The target is YggL, a 50S ribosome-binding protein from Vibrio.

Target sequence: MKNQKSKRVRKKLFLDEFAKFGVQVKFQFDYEDAQDSELFFDDFFTFLGDQDLTFYGGHSKNDFSAVVLSQGRYTSITDKERTEIENWLNTHKLCSDVVVSEVVDLKNII

Starting minibinder sequence: SELIEQLEEFLEELKELTEELREAVEEGASVEEKIRISRQIFYVALRINRVLEKLGAPGFYFDSEEAREGINEVAKENIENAEELIEQVEEFLQ

In silico complex, binder last:
């Protein structure tokens, strides 16, 4: 542990003081037509954006699976934000089987 | 006619975004850039599916079974799905 990587390398690899934490989100989405899906995801993206959050991942017709993370390059999701995401999803009648992970280091994922 | 014009506009946008994401993956663009483009593709695909449904056509939904994948693998999957959607829309418009 004596030979710490340079600041440039630590920033590039999101190590140490530049670590970035996010959450994994999964849920089932039960909708009847494409407009319900578009409206739901528009609302979800707005909710994330209002908190300066974004995601990467995707969905099949009935499944959503993604990593949610801060739009700030070296900003991590907080436990409060994790709870807010889980609560938001659980209030939507079309979402079921909602799973939001604990806040985890995104090293090796981003 | 208005729906067809929307579909054609969304199709062109999807083609541009798909090429942009492919270049970003190949050139090793930043995480933020790949996320930005992938979100735009996700959003355009939702809109295309809405227009297709209004036109009486089946939609095409991305298949994403590997939630633990890194951003490059997710981006590659998004590119493949977008290319399939482009083909389906082009076939519909013929």
């Amino acid at each position: 542990m004596k030979n710490q990587k340079s600041k440039r390398v630590r920033k590039k690899l999101f190590l140490d003081e530049f670590a970035k934490f996010g959450v994994q989100v999964k849920f089932q989405f039960d909708y009847e037509d494409a407009q319900d899906s578009e409206l739901f995801f528009d609302d979800f993206f707005t909710f994330l954006g209002d908190q300066d959050l974004t995601f990467y991942g995707g969905h099949s017709k009935n499944d959503f699976s993604a990593v949610v993370l801060s739009q700030g390059r070296y900003t991590s999701i907080t436990d409060k934000e994790r709870t807010e995401i889980e609560n938001w999803l659980n209030t939507h009648k079309l979402c079921s089987d909602v799973v939001v992970s604990e806040v985890v280091d995104l090293k090796n994922i981003i | 006619s208005e729906l067809i014009e929307q579909l054609e506009e969304f199709l062109e946008e999807l083609k541009e975004l798909t090429e942009e994401l492919r270049e970003a993956v190949e050139e090793g663009a930043s995480v933020e850039e790949k996320i930005r483009i992938s979100r735009q593709i996700f959003y355009v695909a939702l809109r295309i599916n809405r227009v297709l449904e209004k036109l009486g056509a089946p939609g095409f939904y991305f298949d994403s079974e590997e939630a633990r994948e890194g951003i490059n693998e997710v981006a590659k999957e998004n590119i493949e799905n977008a290319e399939e959607l482009i083909e389906q829309v082009e076939e519909f418009l013929q």

All the structures and outcomes here are computed rather than measured, so every statement about binding is a prediction from a modelled interface.

## Design 1: Ile71Trp

Ile71Trp may make the binder far less potent than its parent, the starting design. In the parent, Ile71 sits in the binder's third helix, resting against the target's Tyr56 and forming a backbone hydrogen bond with the target's Ile109. With tryptophan there, the binder cannot be placed reliably. The large, rigid indole is probably too much for this space, and the mutation is dropped.

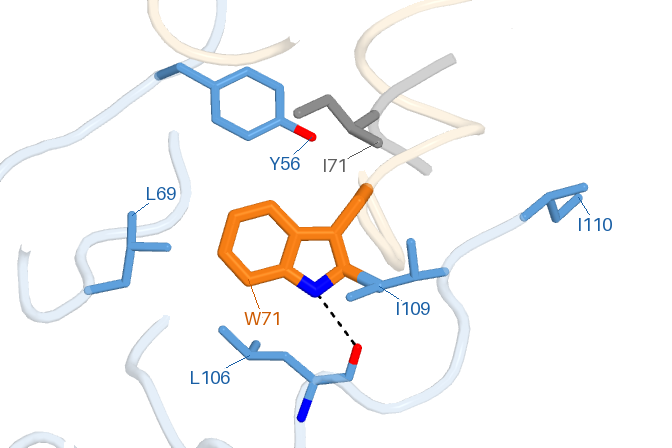
Ile71Trp near the target's Tyr56, Ile109 and Ile110, with the old side chain in gray, the new one in orange and target residues in blue. Dashes in these pictures mark polar contacts in a single prediction; a bond that most other predictions lack is treated as absent in the text.

## Design 2: Ile35Phe and Ser64Lys

Together, Ile35Phe and Ser64Lys are predicted to weaken binding sharply. Ile35, in the binder's second helix, normally nestles among the target's Thr54, Tyr56 and Leu69, while the binder's loop residue Ser64 lies against the target's Gly58. Both replacements are bigger, and the modelled complex becomes too uncertain to interpret. Crowding at either site could be responsible, and neither mutation is kept.

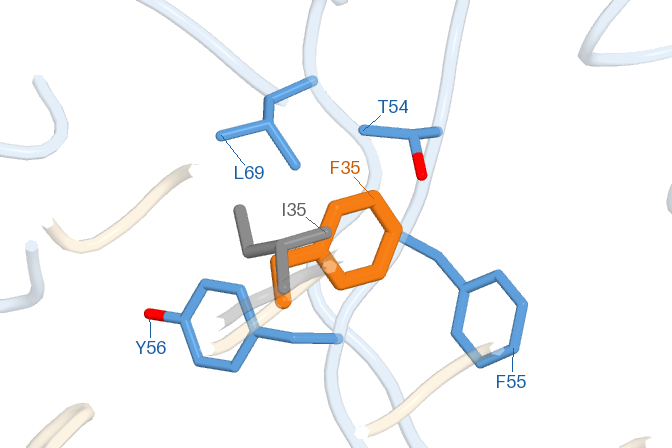
Ile35Phe laid onto the parent's pose, beside the target's Thr54, Tyr56 and Leu69.

## Design 3: Val74Thr

If Val74Thr is made, the binder is expected to bind better. Val74, in the third helix, touches the target's Tyr56. Threonine keeps that contact and also meets the target's Gly57. It has nearly the shape of valine, with a hydroxyl replacing a methyl, so it may settle more comfortably beside the polar backbone of this strand.

Elsewhere, the binder's Glu66 gains a salt bridge to the target's Lys26, and the binder's Glu53 no longer sits close to the target's like-charged Asp33. These shifts may help too, despite a lost backbone hydrogen bond at the binder's Phe62. This design becomes the parent.

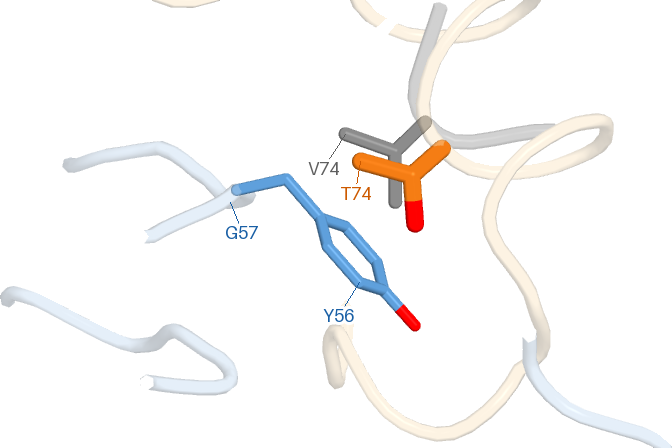
Val74Thr beside the target's Tyr56 and Gly57.

## Design 4: Asn49Ala

Asn49Ala presumably leaves the binder inferior to the parent. Either side chain at this second-helix position only grazes the target's Ala34, so the direct contacts explain little. The cost may be indirect: the binder's Glu53 is back near the target's Asp33, and the binder's Tyr61 loses a hydrogen bond to the target's Tyr31. Asn49 stays.

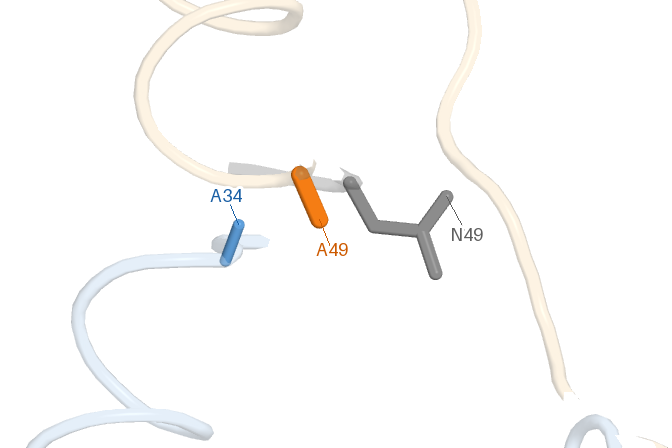
Asn49Ala near the target's Ala34.

## Design 5: Ala67Val and Gly70Pro

Checked in silico, Ala67Val with Gly70Pro looks like a downgrade. Both positions lie in the binder's loop before the third helix and start out with only glancing contacts. The new valine reaches the target's Tyr56, Ala66 and Val67, while the proline just brushes the target's Asn108 and Ile109. Meanwhile, the binder's Ile35 loses touch with the target's Thr54.

Both swaps restrict the backbone, which may stiffen the loop in a less suitable shape, though their effects cannot be separated. The parent is unchanged.

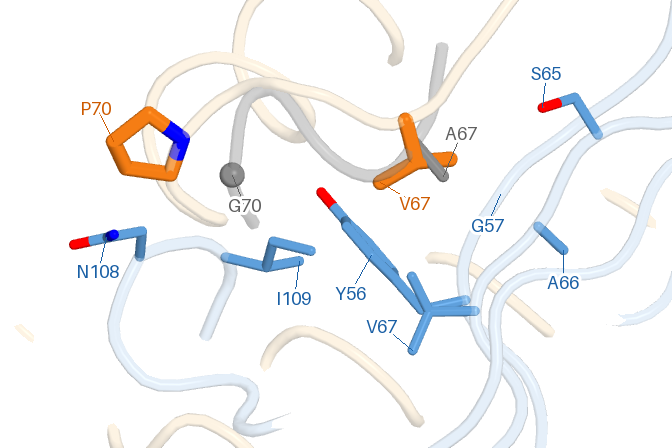
Ala67Val and Gly70Pro, with target residues including Tyr56, Ala66, Val67 and Ile109.

## Design 6: Glu66Ile

The Glu66Ile variant behaves as a compromised binder in the model. In the parent, this loop glutamate forms a salt bridge with the target's Lys26. Isoleucine cannot pair with a charge and lies against the target's Gly57 and Gly58 instead, while several second-helix contacts reshuffle. Nonpolar contact with glycines seems a poor trade for the charge pair here, and Glu66 stays.

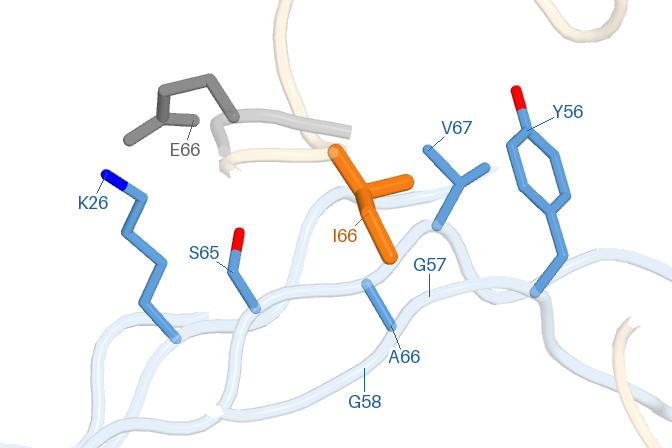
Glu66Ile, with target residues including Lys26, Gly57 and Gly58.

## Design 7: Arg39Phe and Arg47Asn

Arg39Phe and Arg47Asn may render the binder much less potent than the parent. Both arginines project from the second helix, with Arg39 lying against the target's Phe55 and Arg47 forming a salt bridge to the target's Glu38. The variant yields no dependable binding arrangement. Losing the charge pair could explain this, as could forcing in a rigid ring at position 39. Both mutations are discarded.

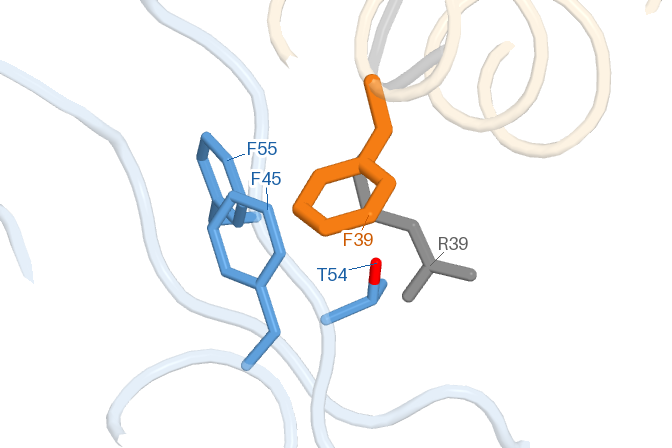
Arg39Phe laid onto the parent's pose, near the target's Phe45, Thr54 and Phe55.

## Design 8: Glu32Gln

Glu32Gln greatly weakens predicted binding. The binder's Glu32, near the start of the second helix, lies against the target's Arg73 and forms a salt bridge with it. Glutamine loses that pairing and hydrogen bonds to the backbone of the target's Gln71 instead. Since the two side chains are almost the same size, the missing negative charge is the likely cause. The glutamate stays.

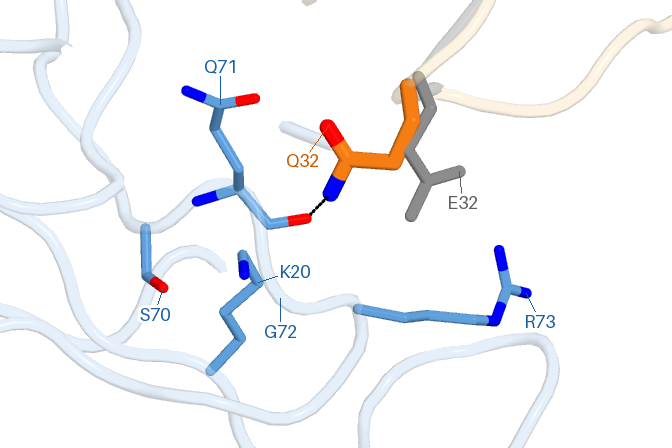
Glu32Gln, with target residues including Gln71 and Arg73.

## Design 9: Tyr43Arg

With Tyr43Arg, the binder is expected to bind better. Tyrosine at this second-helix position leans on the target's Phe45, and arginine does the same. Nearby, the binder's Arg39 gains contact with that phenylalanine, and the binder's Leu46 reaches the target's Glu38.

Arginine can lie along an aromatic ring while bringing positive charge to a target helix that carries Glu38 and Asp42, which may be why it suits this spot. This design becomes the parent.

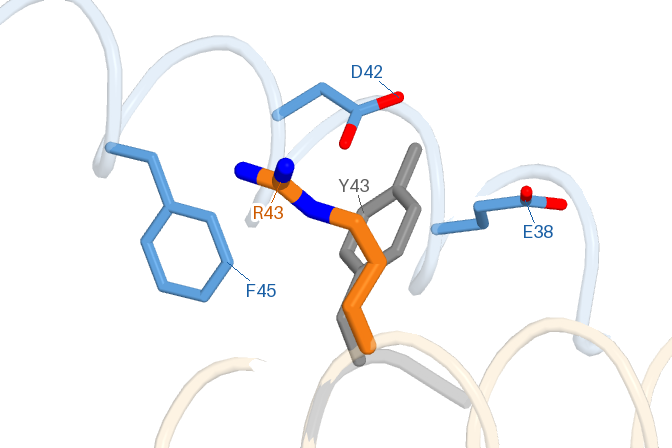
Tyr43Arg beside the target's Glu38, Asp42 and Phe45.

## Design 10: Ile35His and Tyr61Gln

Ile35His with Tyr61Gln presumably makes the binder inferior to the parent. Histidine holds no lasting contact where isoleucine touched the target's Thr54, Tyr56 and Leu69. In the binder's loop, Gln61 keeps the tyrosine's contacts with the target's His59 and Ser60 but loses the one with Lys61, and the whole binder docks differently.

Both designs that put a ring at position 35 fare worse, hinting at a preference for a branched aliphatic side chain, but each includes a second mutation. The parent stands.

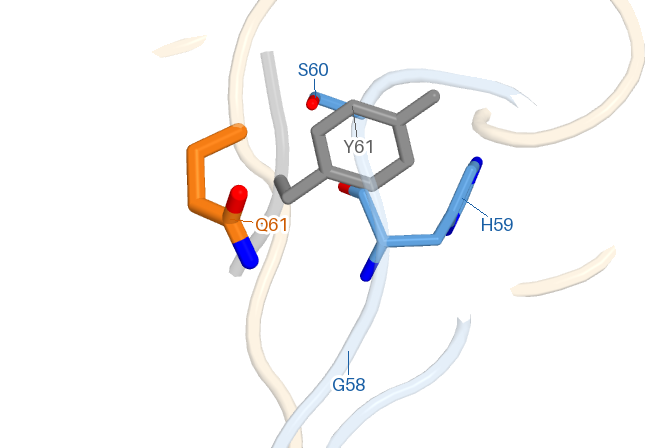
Tyr61Gln near the target's Gly58, His59 and Ser60, with the old binder laid onto the new pose.

## Design 11: Phe42Tyr

In silico, Phe42Tyr looks like a step down. Phe42 reaches from the middle of the second helix into a largely aromatic pocket formed by the target's Phe41, Phe45, Gly58, His59 and Phe64. Tyrosine retains only the contact with Gly58. Its hydroxyl probably finds neither room nor a partner in the pocket, displacing the ring. Phe42 stays.

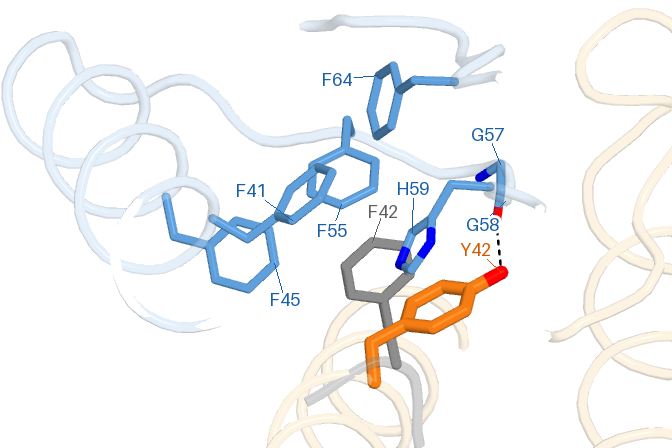
Phe42Tyr among target residues including Phe41, Phe45, Gly58, His59 and Phe64.

## Design 12: Glu32Asp and Arg50Lys

The variant carrying Glu32Asp and Arg50Lys is modelled as a severely compromised binder. Both second-helix mutations conserve charge, and both salt bridges survive: Asp32 pairs with the target's Arg73, and Lys50 with the target's Glu38. However, lysine gives up arginine's contact with the target's Gln35, and the binder's Leu46 loses touch with Glu38.

These modest changes do not readily explain so large a drop. Side-chain length and shape may matter as well as charge, at either position. Neither mutation is kept.

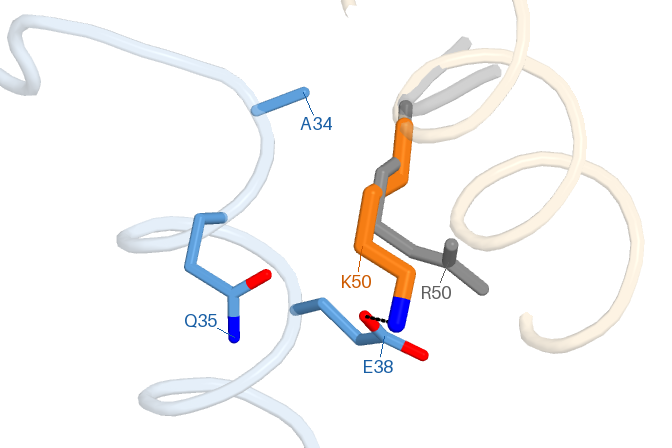
Arg50Lys near the target's Ala34, Gln35 and Glu38.

## Design 13: Ser30His

Ser30His may leave the binder about as potent as the parent. The position lies in the loop just before the second helix, and both serine and histidine merely skim the target's Arg73. This edge of the interface seems to have room for a larger side chain without rewarding it, so Ser30 stays.

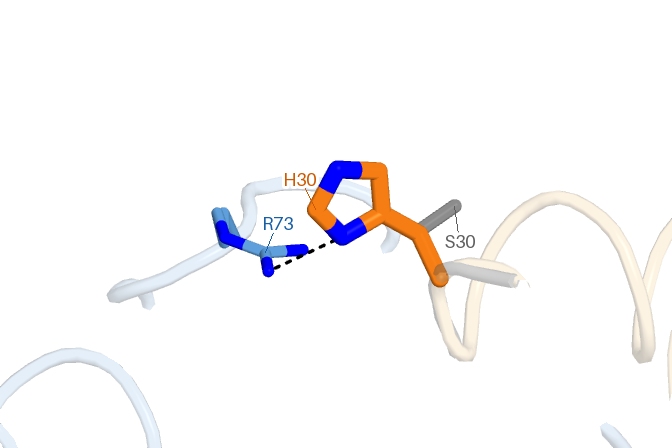
Ser30His near the target's Arg73.

## Design 14: Gly59Arg and Ile71Leu

Gly59Arg with Ile71Leu improves predicted binding. The binder's loop residue Gly59 has no consistent contact, whereas arginine reaches the target's Tyr31 and Ala34 and hydrogen bonds to the Tyr31 backbone. Leu71 gives up isoleucine's contact with the target's Ile110 but still rests on Tyr56 and keeps the backbone hydrogen bond to Ile109.

Arginine plausibly suits this acidic stretch of the target, and leucine, unlike tryptophan, adds no bulk. Neither is tested alone, so the credit belongs to the pair, which passes into the new parent.

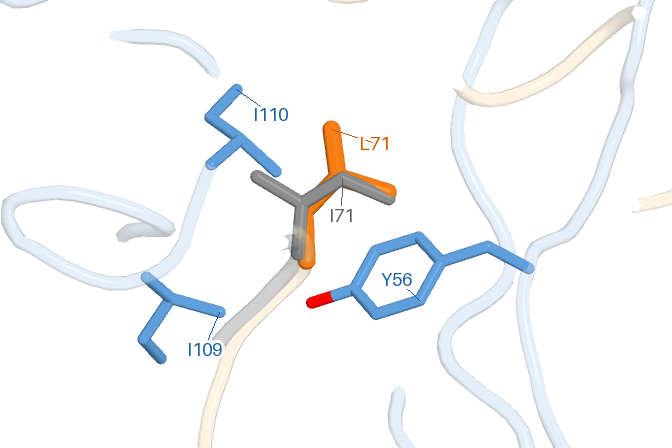
Ile71Leu beside the target's Tyr56, Ile109 and Ile110.

## Design 15: Arg39Asn, Ala45Ser and Glu53Gln

If Arg39Asn, Ala45Ser and Glu53Gln are made together, the binder is predicted to bind better. All three are in the second helix. Asn39 keeps arginine's hydrogen bond to the target's Thr54, adds one to the backbone of the target's Phe55, and touches the target's Phe45. The binder's position 45 has no regular target contact before or after.

In the parent, Glu53 sits close to the target's Asp33, negative against negative. Glutamine removes that repulsion, keeps the hydrogen bond to the target's Ala34 backbone, and adds one to the target's Glu32 backbone. Better polar matching at positions 39 and 53 is a reasonable explanation, though no mutation is isolated. All three carry forward.

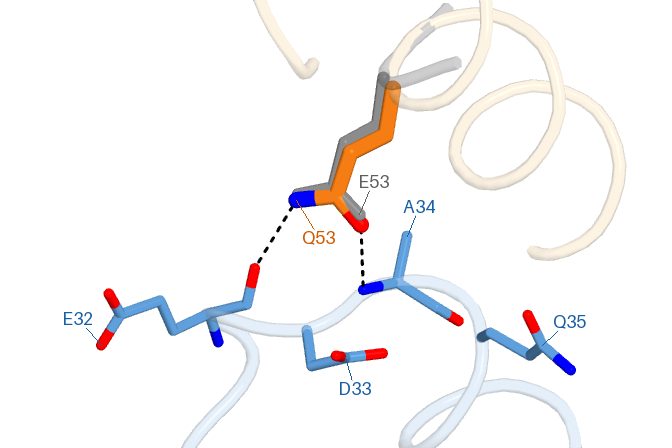
Glu53Gln beside the target's Glu32, Asp33, Ala34 and Gln35.

## Design 16: Phe62Trp and Glu69Pro

Phe62Trp with Glu69Pro presumably leaves the binder on par with the parent. In the binder's loop, tryptophan rests on the target's His59 just as phenylalanine does, and proline only brushes the target's Tyr56 from a previously idle position. The binder's Arg68 gains a hydrogen bond to the target's Ser65 backbone, while the binder's Arg59 loses one to the target's Glu32 backbone. These changes may roughly cancel, and the parent is retained.

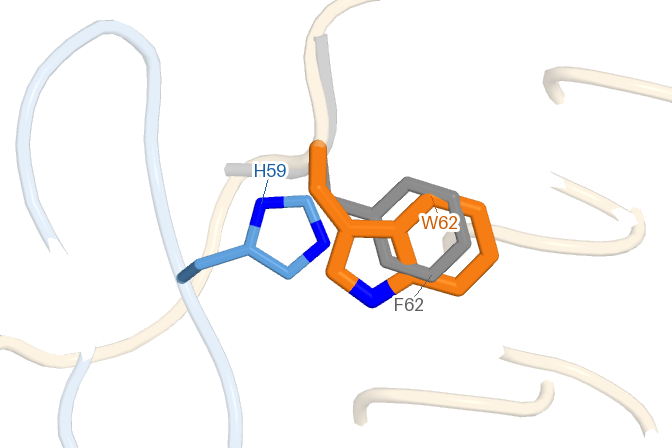
Phe62Trp beside the target's His59.

## Design 17: Glu65Phe

Checked in silico, Glu65Phe looks like a wash. The loop glutamate makes no persistent target contact, while phenylalanine lies over the target's Gly57 and Gly58. Next door, though, the binder's Ser64 loses its contacts with the target's Gly58 and His59, including a backbone hydrogen bond. The ring seems to trade one foothold for another, so Glu65 stays.

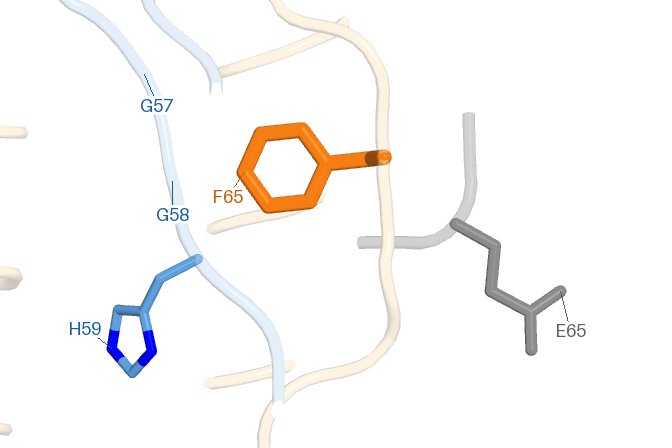
Glu65Phe near the target's Gly57, Gly58 and His59.

## What the predictions favor

The best overall is design 15, which carries Arg39Asn, Tyr43Arg, Ala45Ser, Glu53Gln, Gly59Arg, Ile71Leu and Val74Thr. It is predicted to bind far better than the starting design, and its interface is modelled with confidence.

Final sequence: SELIEQLEEFLEELKELTEELREAVEEGASVEEKIRISNQIFRVSLRINRVLQKLGAPRFYFDSEEAREGLNETAKENIENAEELIEQVEEFLQ

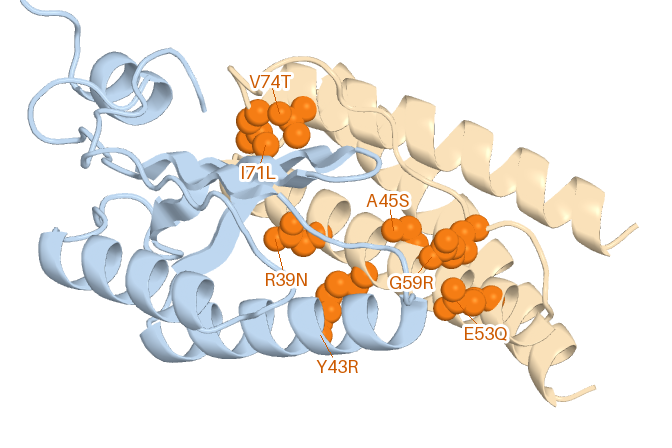
The final complex, with the target in pale blue, the binder in pale orange and side chains that differ from the start as orange spheres.

The predictions favor a close-fitting nonpolar center. The binder needs phenylalanine at position 42 for the target's aromatic pocket, with Leu46 alongside. The target's Tyr56 is best served by modest, branched side chains: Ile35, Leu71 and Thr74.

Around that center, the models favor matched charges. The binder's Glu32 pairs with the target's Arg73, Arg47 and Arg50 with the target's Glu38, and Arg43, in the final model, with the target's Asp42. Glutamate also beats isoleucine at position 66. Exposed target backbone offers hydrogen bonds to the binder's Asn39, Gln53, Arg59 and Ser64, although the first three arrived in combination with other mutations.

The things to avoid are a hydroxyl on the ring at position 42, a bulky ring at 71 and probably at 35, loss of the negative charge at 32, and probably an acid facing the target's Asp33. Even charge-conserving swaps at 32 and 50 are costly when combined, and larger rings at loop positions 30, 62 and 65 bring no predicted gain.